# Fitting a nanobody to the strands and loops of a cupin protein

How do you grip a surface that offers only scattered hydrophobic side chains among polar groups and glycine-rich loops? Every polar group a binder covers gives up water and needs something in return. That was the problem at this site on a cupin domain-containing protein from Gemmatimonadota.

Target sequence: MKVMDVSAAAAAAVSANPTRPATAVVHDTPAVRLVVFRIEPGQQVAPHTNPGTVLLTVLSGRGTISGDGETHEVGEGSLVAYSRGELHAMRAGAEPFCLLATIIHPA

Starting nanobody (VHH): EVQLVESGGGLVQTGDSLRLSCAASGSTSNIYVMAWFRQAPGKQRELVARVMKDGGIYYADFAKVRFTISRDTAKQTVYLQMSSLRPEDTAVYYCAVIQAFKWYWGQGTQVTVSS

In silico complex, binder last:
């Protein structure tokens, strides 16, 4: 049993490049990887893909999340479930946008 | 704002090939993805294929064998080469791009595949 404070992890996350969001891996197993993101106003995660199943949970703030042919504004408590191979893109709004990414690896 | 114009649709017979083209014009900077979607009558719009700015390509399962997406960066144009067409490929085909985290759509081009 492992108990993690994902909000504290997002707040403490650092980025080697100040133009890119801060990230931290909080859990990493052969089955699942959990990553926290802190995206500041003016920062973004450009469109990309993952071979696994990706869930994004909004921990705090508001921002924009895009998939294939869709873009949604979301806030705290929102969960975005991507199809496998679907496009992922995220951008902060006017305040810091913190996400938990749950990545379920392909079998 | 980016503008998209599709061309190349039409009426063809089962087994024929078609090449769809989509030219992007206007504000074309920072186009991360160019894609083709289709919508058959009474069905939801579905992704056919997409090409990423870095060259990464994705095909829907029904398209993997028979369709090829390509991008001409100099012309800001995306193509869909469709081979071995079947009646179930009958749909309006839409060009789409993501730019500044917003999807932009062409007006669509009709593809009709007869027996």
């Amino acid at each position: 049993m492992k108990v993690m404070d994902v909000s504290a992890a997002a707040a403490a996350a650092v980025s080697a490049n100040p133009t890119r969001p801060a990230t931290a891996v909080v859990h990493d197993t052969p089955a699942v990887r959990l990553v926290v993101f802190r995206i500041e106003p003016g920062q973004q995660v450009a469109p990309h893909t993952n071979p696994g199943t990706v869930l994004l949970t909004v921990l705090s703030g508001r921002g924009t999340i895009s998939g294939d042919g869709e873009t949604h504004e979301v806030g705290e408590g929102s969960l975005v479930a991507y199809s496998r191979g679907e496009l992922h893109a995220m951008r902060a709004g006017a305040e810091p946008f913190c996400l938990l990414a749950t990545i379920i690896h392909p079998a | 704002e980016v503008q998209l114009v599709e061309s190349g649709g039409g009426l063809v017979q089962t087994g024929d090939s078609l090449r769809l083209s989509c030219a992007a014009s206007g504000s074309t900077s920072n186009i991360y993805v160019m894609a083709w979607f289709r919508q058959a009558p009474g069905k939801q719009r579905e992704l056919v294929a997409r090409v990423m700015k870095d060259g990464g390509i994705y095909y829907a399962d029904f398209a993997k064998v028979r369709f090829t997406i390509s991008r001409d960066t100099a012309k800001q144009t995306v193509y869909l080469q469709m081979s071995s067409l079947r009646p179930e490929d009958t749909a309006v085909y839409y060009c789409a791009v993501i730019q500044a985290f917003k999807w932009y759509w062409g007006q669509g081009t009709q593809v009709t595949v007869s027996s």

All structures and binding effects here were computed, and none were measured in a laboratory. Numbering is sequential along each chain, without an antibody numbering scheme.

In the starting model, the binder's CDR3 lay against the target's strands and its Gly67–Glu70 loop. Binder Arg50 in CDR2 paired with target Asp68, and framework residues Phe37, Leu47 and Trp105 covered the same loop. Each mutant was built on the current lead and compared with it.

## 1. K102L/W103N

K102L/W103N was predicted to reduce binding sharply. In CDR3, Lys102 had only grazed target Thr71, but Trp103 had covered the Asp68–Glu70 stretch and Leu87 while hydrogen-bonding to the backbone of Gly67 and Glu70. The mutant had no reliable docked structure. Losing the broad indole was the likelier cause, though the swaps were not separated.

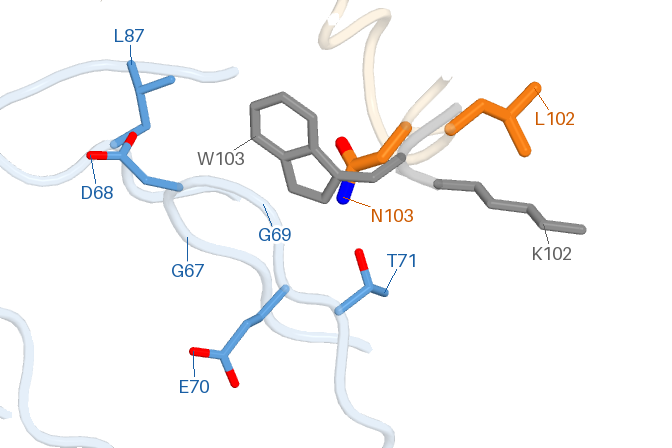
K102L/W103N beside target Gly67–Thr71 and Leu87, with old side chains in gray, new ones in orange and target residues in blue. In every panel, a dashed line is a polar contact in that particular model; the text goes by what most predictions agree on, which may be fewer bonds.

## 2. V33A/Y58F

After V33A/Y58F, the binder showed a computed gain in affinity, and this mutant became the current lead. Shrinking CDR1 residue 33 left it hardly touching target Leu87. In CDR2, Tyr58 had skimmed target Arg84 and Gly85, whereas Phe58 rested against Gly85. Binder Phe101 also reached target Thr64, while Trp103 left Leu87. The interface may have settled more comfortably, but neither swap could be credited alone.

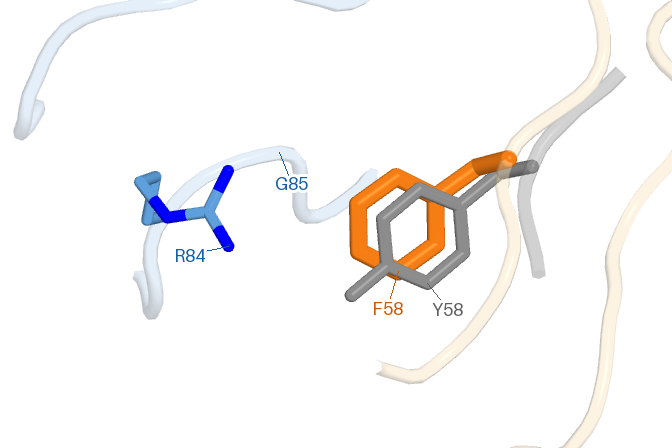
Y58F beside target Arg84 and Gly85.

## 3. Y32F/W103F

Predicted binding by Y32F/W103F trailed the current lead by a wide margin, so it was dropped. In CDR1, Phe32 kept its contact with target Ala46 and Pro47 but lacked the hydroxyl that had bonded to Gln44. Phe103 still covered target Gly67–Gly69, but lost Glu70 and the backbone hydrogen bonds. Both rings had lost their polar group, suggesting that hydrophobic contact could not replace what was removed.

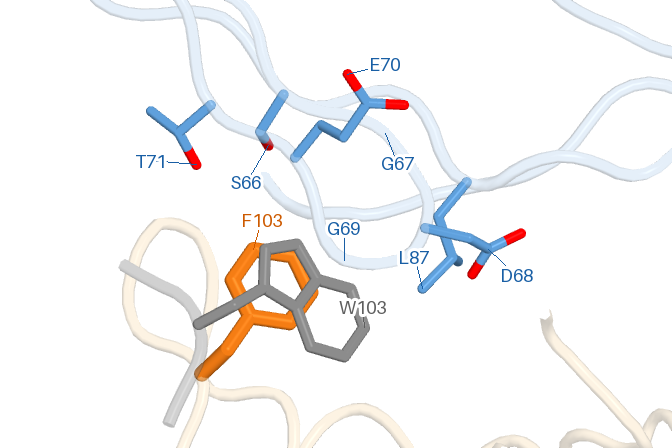
W103F against target Ser66–Thr71 and Leu87.

## 4. R50E/W103Y

With R50E/W103Y, modelled affinity fell, and the lead was kept. Binder Arg50 had formed a salt bridge with target Asp68, bonded to the Gly85 backbone and touched Leu87. The mutant docked differently, with Glu50 engaging target Asn17 and Arg20, and Tyr103 also bonding to Arg20. A carboxylate facing Asp68 would be repelled, which plausibly helped dislodge the original pose.

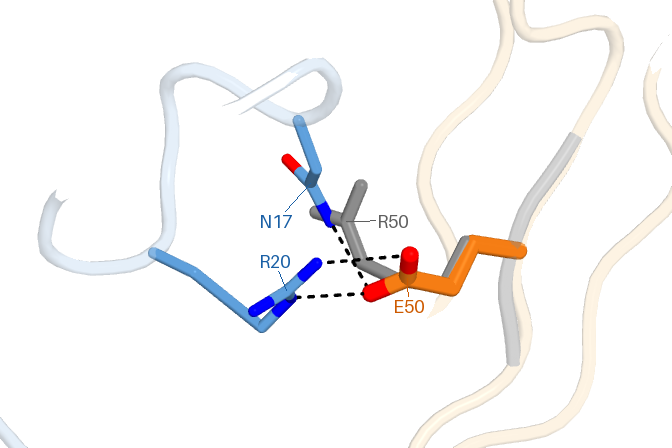
R50E near target Asn17 and Arg20, with the old binder laid onto the new pose.

## 5. F58Y/W103Y

Bearing F58Y/W103Y, the binder was predicted to bind far less strongly, and it was set aside. No dependable pose emerged. Position 58 had merely regained its starting residue, so suspicion fell on Tyr103, whose ring and hydroxyl probably could not reproduce the indole's fit against the target loop.

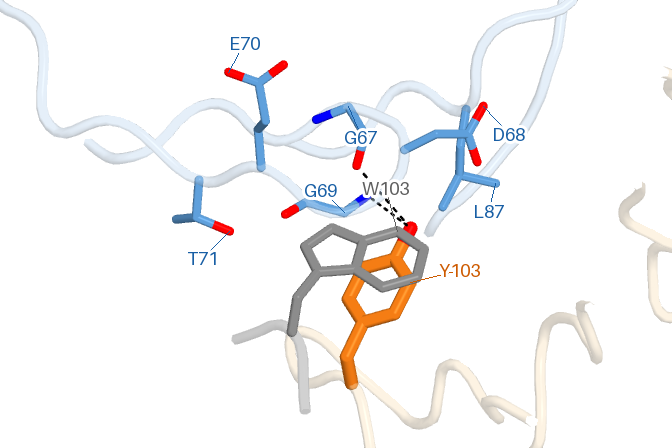
W103Y beside target Gly67–Thr71 and Leu87.

## 6. I98F

I98F improved predicted binding and was carried forward. In CDR3, Ile98 had touched only target Leu87, while Phe98 also reached Pro47, Ser66 and Ala89. The larger ring apparently bridged the site's scattered nonpolar groups. This single swap came out ahead even though binder Tyr32 lost its hydrogen bond to target Gln44.

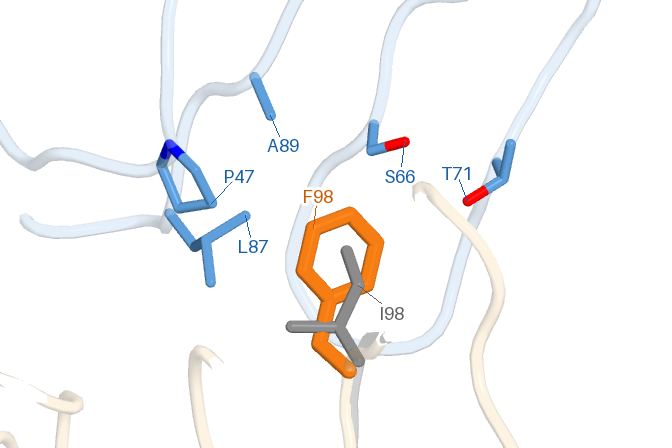
I98F among target Pro47, Ser66, Thr71, Leu87 and Ala89.

## 7. Y32L/F58Y

Y32L/F58Y left computed affinity about level with the current lead, which stayed. Leu32 lay against target Pro47 as tyrosine had, and Tyr58 kept the Gly85 contact. Position 32 seemed not to need a ring. The tolerance of Tyr58 also strengthened the case against Tyr103 in mutant 5.

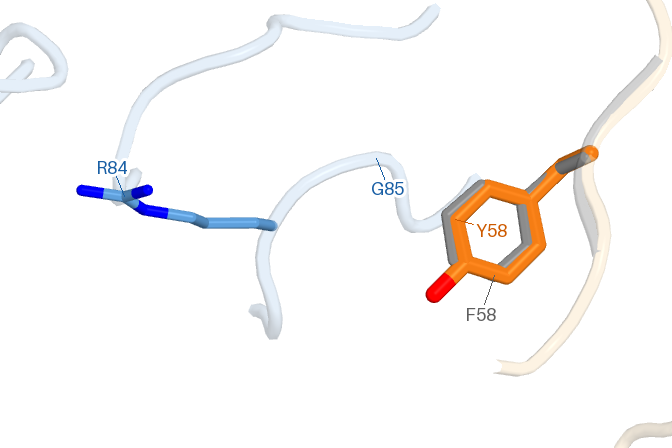
F58Y next to target Arg84 and Gly85.

## 8. R50L/F101L

Predicted binding by R50L/F101L fell far short of the current lead, and neither swap was kept. Leu50 could not supply arginine's salt bridge or hydrogen bond. In CDR3, Leu101 replaced a ring that had spanned target Gln44 and Ala89–Arg91. With no trustworthy pose, the damage could not be divided between them.

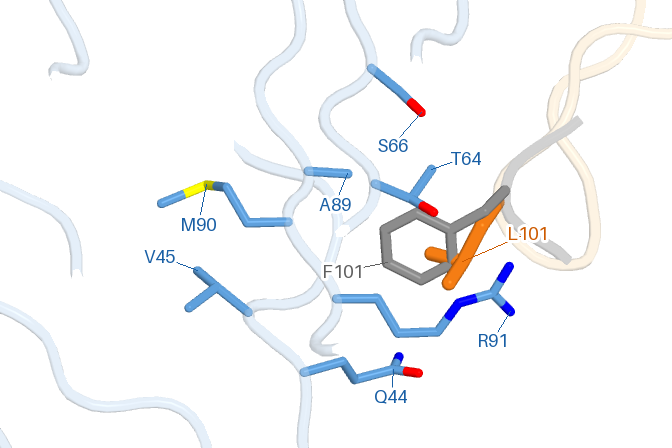
F101L near target Gln44, Thr64 and Ala89–Arg91, with the mutant laid onto the earlier design's pose.

## 9. M52W/K102Y

With M52W/K102Y, expected affinity dropped, leaving the lead unchanged. In CDR2, Trp52 kept methionine's contacts with target Pro47 and Leu87 and added His48 and Thr49. Tyr102 leaned on target Thr71 and hydrogen-bonded to Arg91. These richer contacts did not explain the loss, although the bulky rings may have introduced strain.

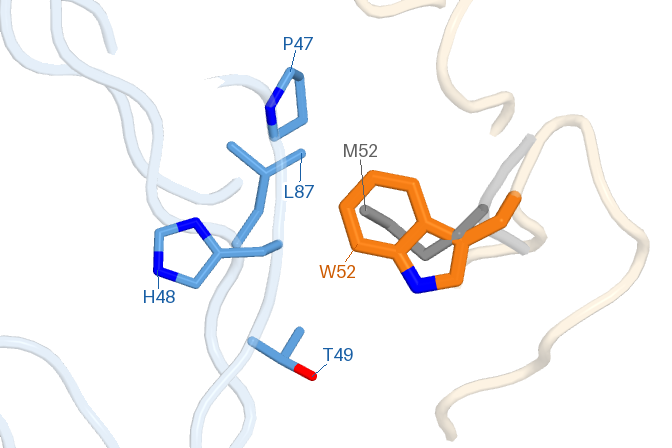
M52W against target Pro47, His48, Thr49 and Leu87.

## 10. S29D/F58Y

Carrying S29D/F58Y, the binder was predicted to bind with essentially unchanged strength, and the lead stood. CDR1 residue 29 made no lasting target contact as serine or aspartate. Tyr58 again sat on target Gly85, suggesting that its hydroxyl mattered little.

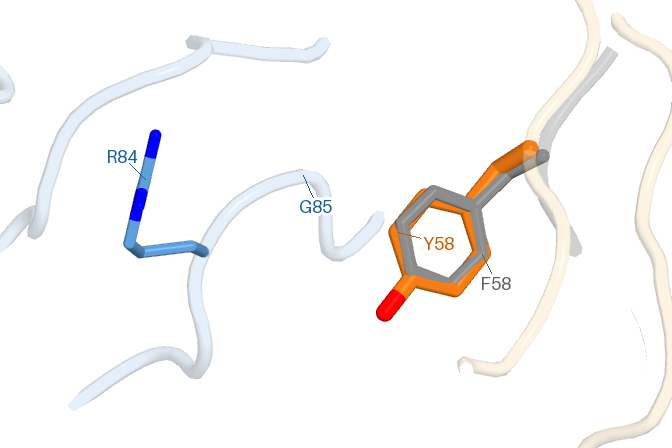
F58Y alongside target Arg84 and Gly85.

## 11. Y32E/Q99I

Y32E/Q99I strengthened modelled binding and became the current lead. Glu32 touched target Pro47 just as tyrosine had, and CDR3 residue 99 had no persistent target contact before or after. The contacts therefore offered no explanation. Altered overall charge or a better-shaped CDR3 were possibilities, but neither swap was tested alone.

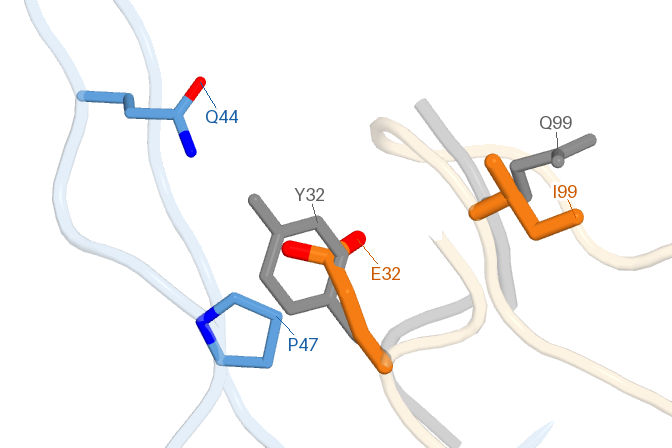
Y32E/Q99I with target Gln44 and Pro47.

## 12. A33L/F101Y

After A33L/F101Y, the binder showed a predicted loss of affinity, so both swaps were discarded. Leu33 restored contact with target Leu87. Tyr101 bonded to the target's Val45 backbone but lost Thr64, and binder Ala100 gained a backbone bond to Arg91. Crowding near Leu87 or the cost of burying a hydroxyl may have outweighed the new bonds.

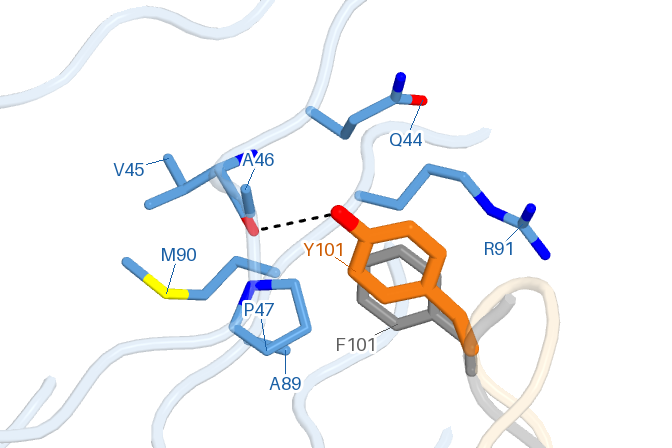
F101Y among target Gln44–Pro47 and Ala89–Arg91.

## 13. A100G/F101I

Computed binding by A100G/F101I resembled that of the current lead, which was retained. Ile101 gave up target Gln44 but held Thr64 and Ala89–Arg91, adding a backbone bond to Ser66 beside the one to Thr71. Gly100 bonded to Gln44 through its backbone. A large aliphatic side chain could evidently serve at 101, at least beside a flexible glycine.

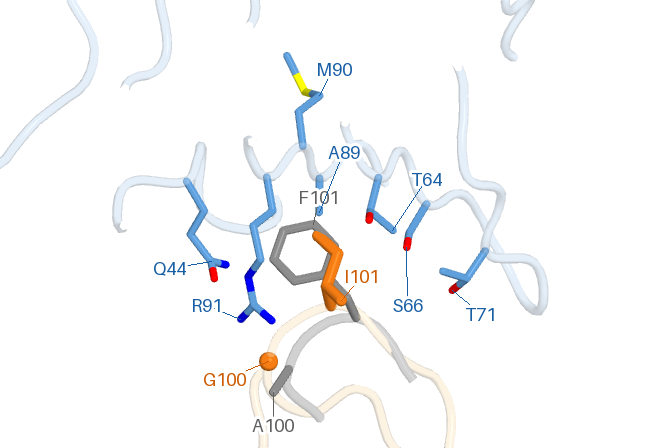
A100G/F101I near target Gln44, Thr64, Ser66, Thr71 and Ala89–Arg91.

## 14. F98Y/W103H

With F98Y/W103H, predicted affinity declined, and the lead stayed. Tyr98 gained a hydrogen bond to target Ser66 but lost Ala89. His103 bonded to the backbone of target Gly67 and Gly69 but no longer covered Asp68. Both swaps traded packing for polar contact, apparently a poor exchange in combination.

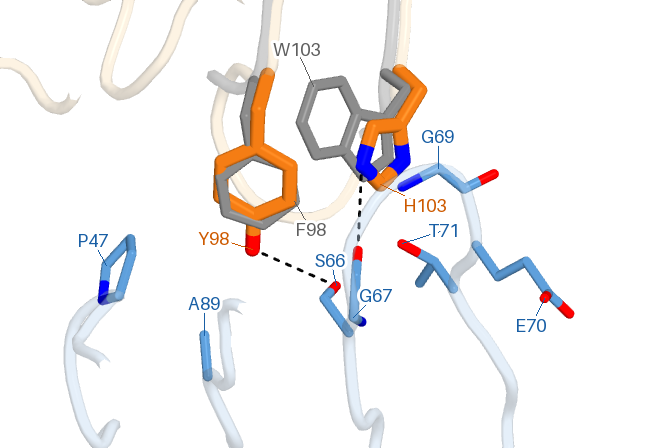
F98Y/W103H near target Pro47, Ser66, Gly67, Gly69, Glu70 and Ala89.

## 15. E32L/F101V

Bearing E32L/F101V, the binder was expected to bind less strongly, and it was not pursued. Leu32 kept the contact with target Pro47. Val101 made backbone bonds to target Ser66 and Thr71 and touched Thr64 and Arg91, but fell short of Gln44, Ala89 and Met90. Valine was probably too small, though removing Glu32 may also have contributed.

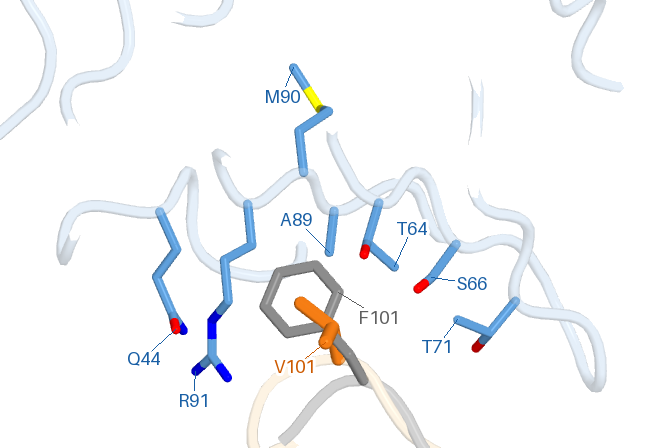
F101V facing target Gln44, Thr64, Ser66, Thr71 and Ala89–Arg91.

## 16. F101S/K102L

F101S/K102L reduced predicted binding, and the lead was kept. Ser101 retained the backbone bond to target Thr71 and bonded to Arg91, but all of phenylalanine's packing vanished. Leu102 only brushed Thr71, like lysine, so the lost ring was the likelier cause.

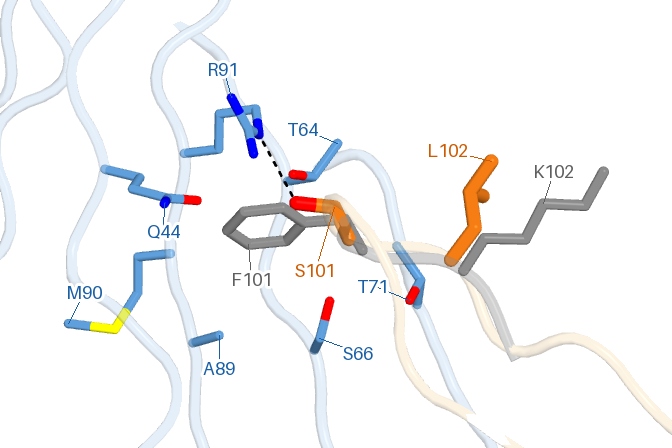
F101S/K102L near target Gln44, Thr64, Thr71 and Ala89–Arg91.

## 17. R50Y

After R50Y, the binder showed a large computed loss of affinity, and the swap was dropped. Tyr50 touched target Thr49 and Leu87 and bonded to the backbone of Gly85 and Leu87. However, the Asp68 salt bridge was gone, and binder Leu47 also lost contact with Asp68. This single swap isolated the value of Arg50 and suggested that neutral hydrogen bonds could not replace its charge pairing.

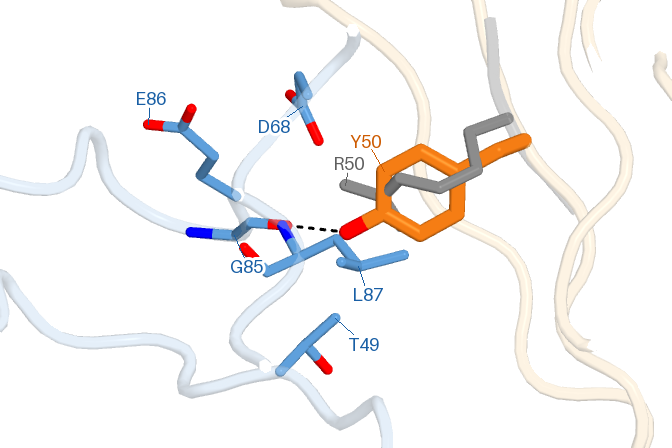
R50Y among target Thr49, Asp68 and Gly85–Leu87.

## 18. F98S/F101Y

Predicted binding by F98S/F101Y lagged far behind the current lead, so it too was dropped. Ser98 lost all steady contact with the target. Tyr101 shifted toward target Ala46 and Pro47, leaving Thr64 and Met90. Since Tyr101 had accompanied a milder loss in mutant 12, emptying the space under Phe98 probably did much of the damage.

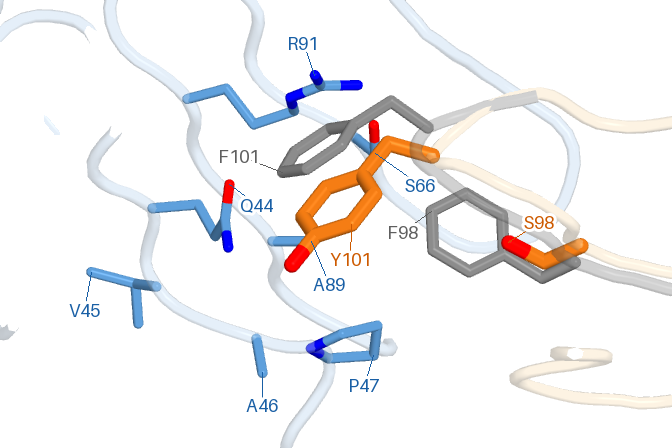
F98S/F101Y near target Gln44–Pro47, Ser66, Ala89 and Arg91.

## What this target wants from a binder

The best design was mutant 11, carrying Y32E/V33A/Y58F/I98F/Q99I. It had a confidently modelled interface and was predicted to bind far better than the starting nanobody.

Final sequence: EVQLVESGGGLVQTGDSLRLSCAASGSTSNIEAMAWFRQAPGKQRELVARVMKDGGIFYADFAKVRFTISRDTAKQTVYLQMSSLRPEDTAVYYCAVFIAFKWYWGQGTQVTVSS

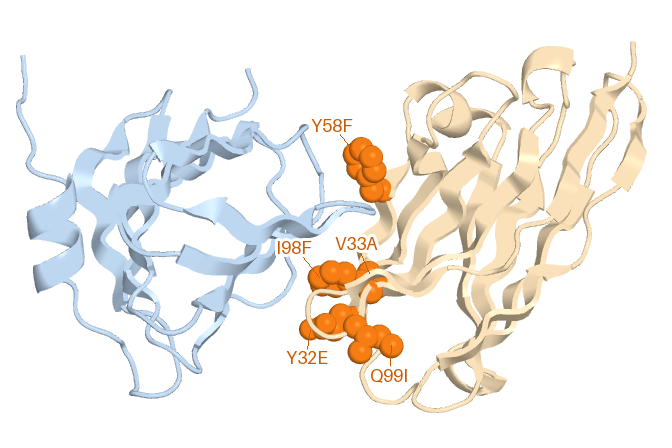
The whole final complex, with the target in pale blue, the binder in pale orange and side chains that differ from the start as orange spheres.

The predictions favored gripping the target's Gly67–Glu70 loop with binder Arg50, paired to Asp68, and Trp103, which combined broad packing with a hydrogen bond to the backbone. Every mutant that replaced either fared worse, although position 103 was never changed alone. Framework Phe37, Leu47 and Trp105 supported this grip but were not varied.

They also favored hydrophobic bulk in CDR3. Binder Phe98 linked target Pro47, Leu87 and Ala89, while position 101 needed to cover Ala89–Arg91 with phenylalanine or, alongside Gly100, isoleucine. Binder position 58 accepted either phenylalanine or tyrosine, and Glu32 with Ile99 helped for reasons that remained unclear.

The models argued against removing the positive charge at binder position 50 or placing small residues at 98 and 101. Less directly, they discouraged extra bulk at 33 and 52, and giving up well-fitted packing to gain another hydrogen bond.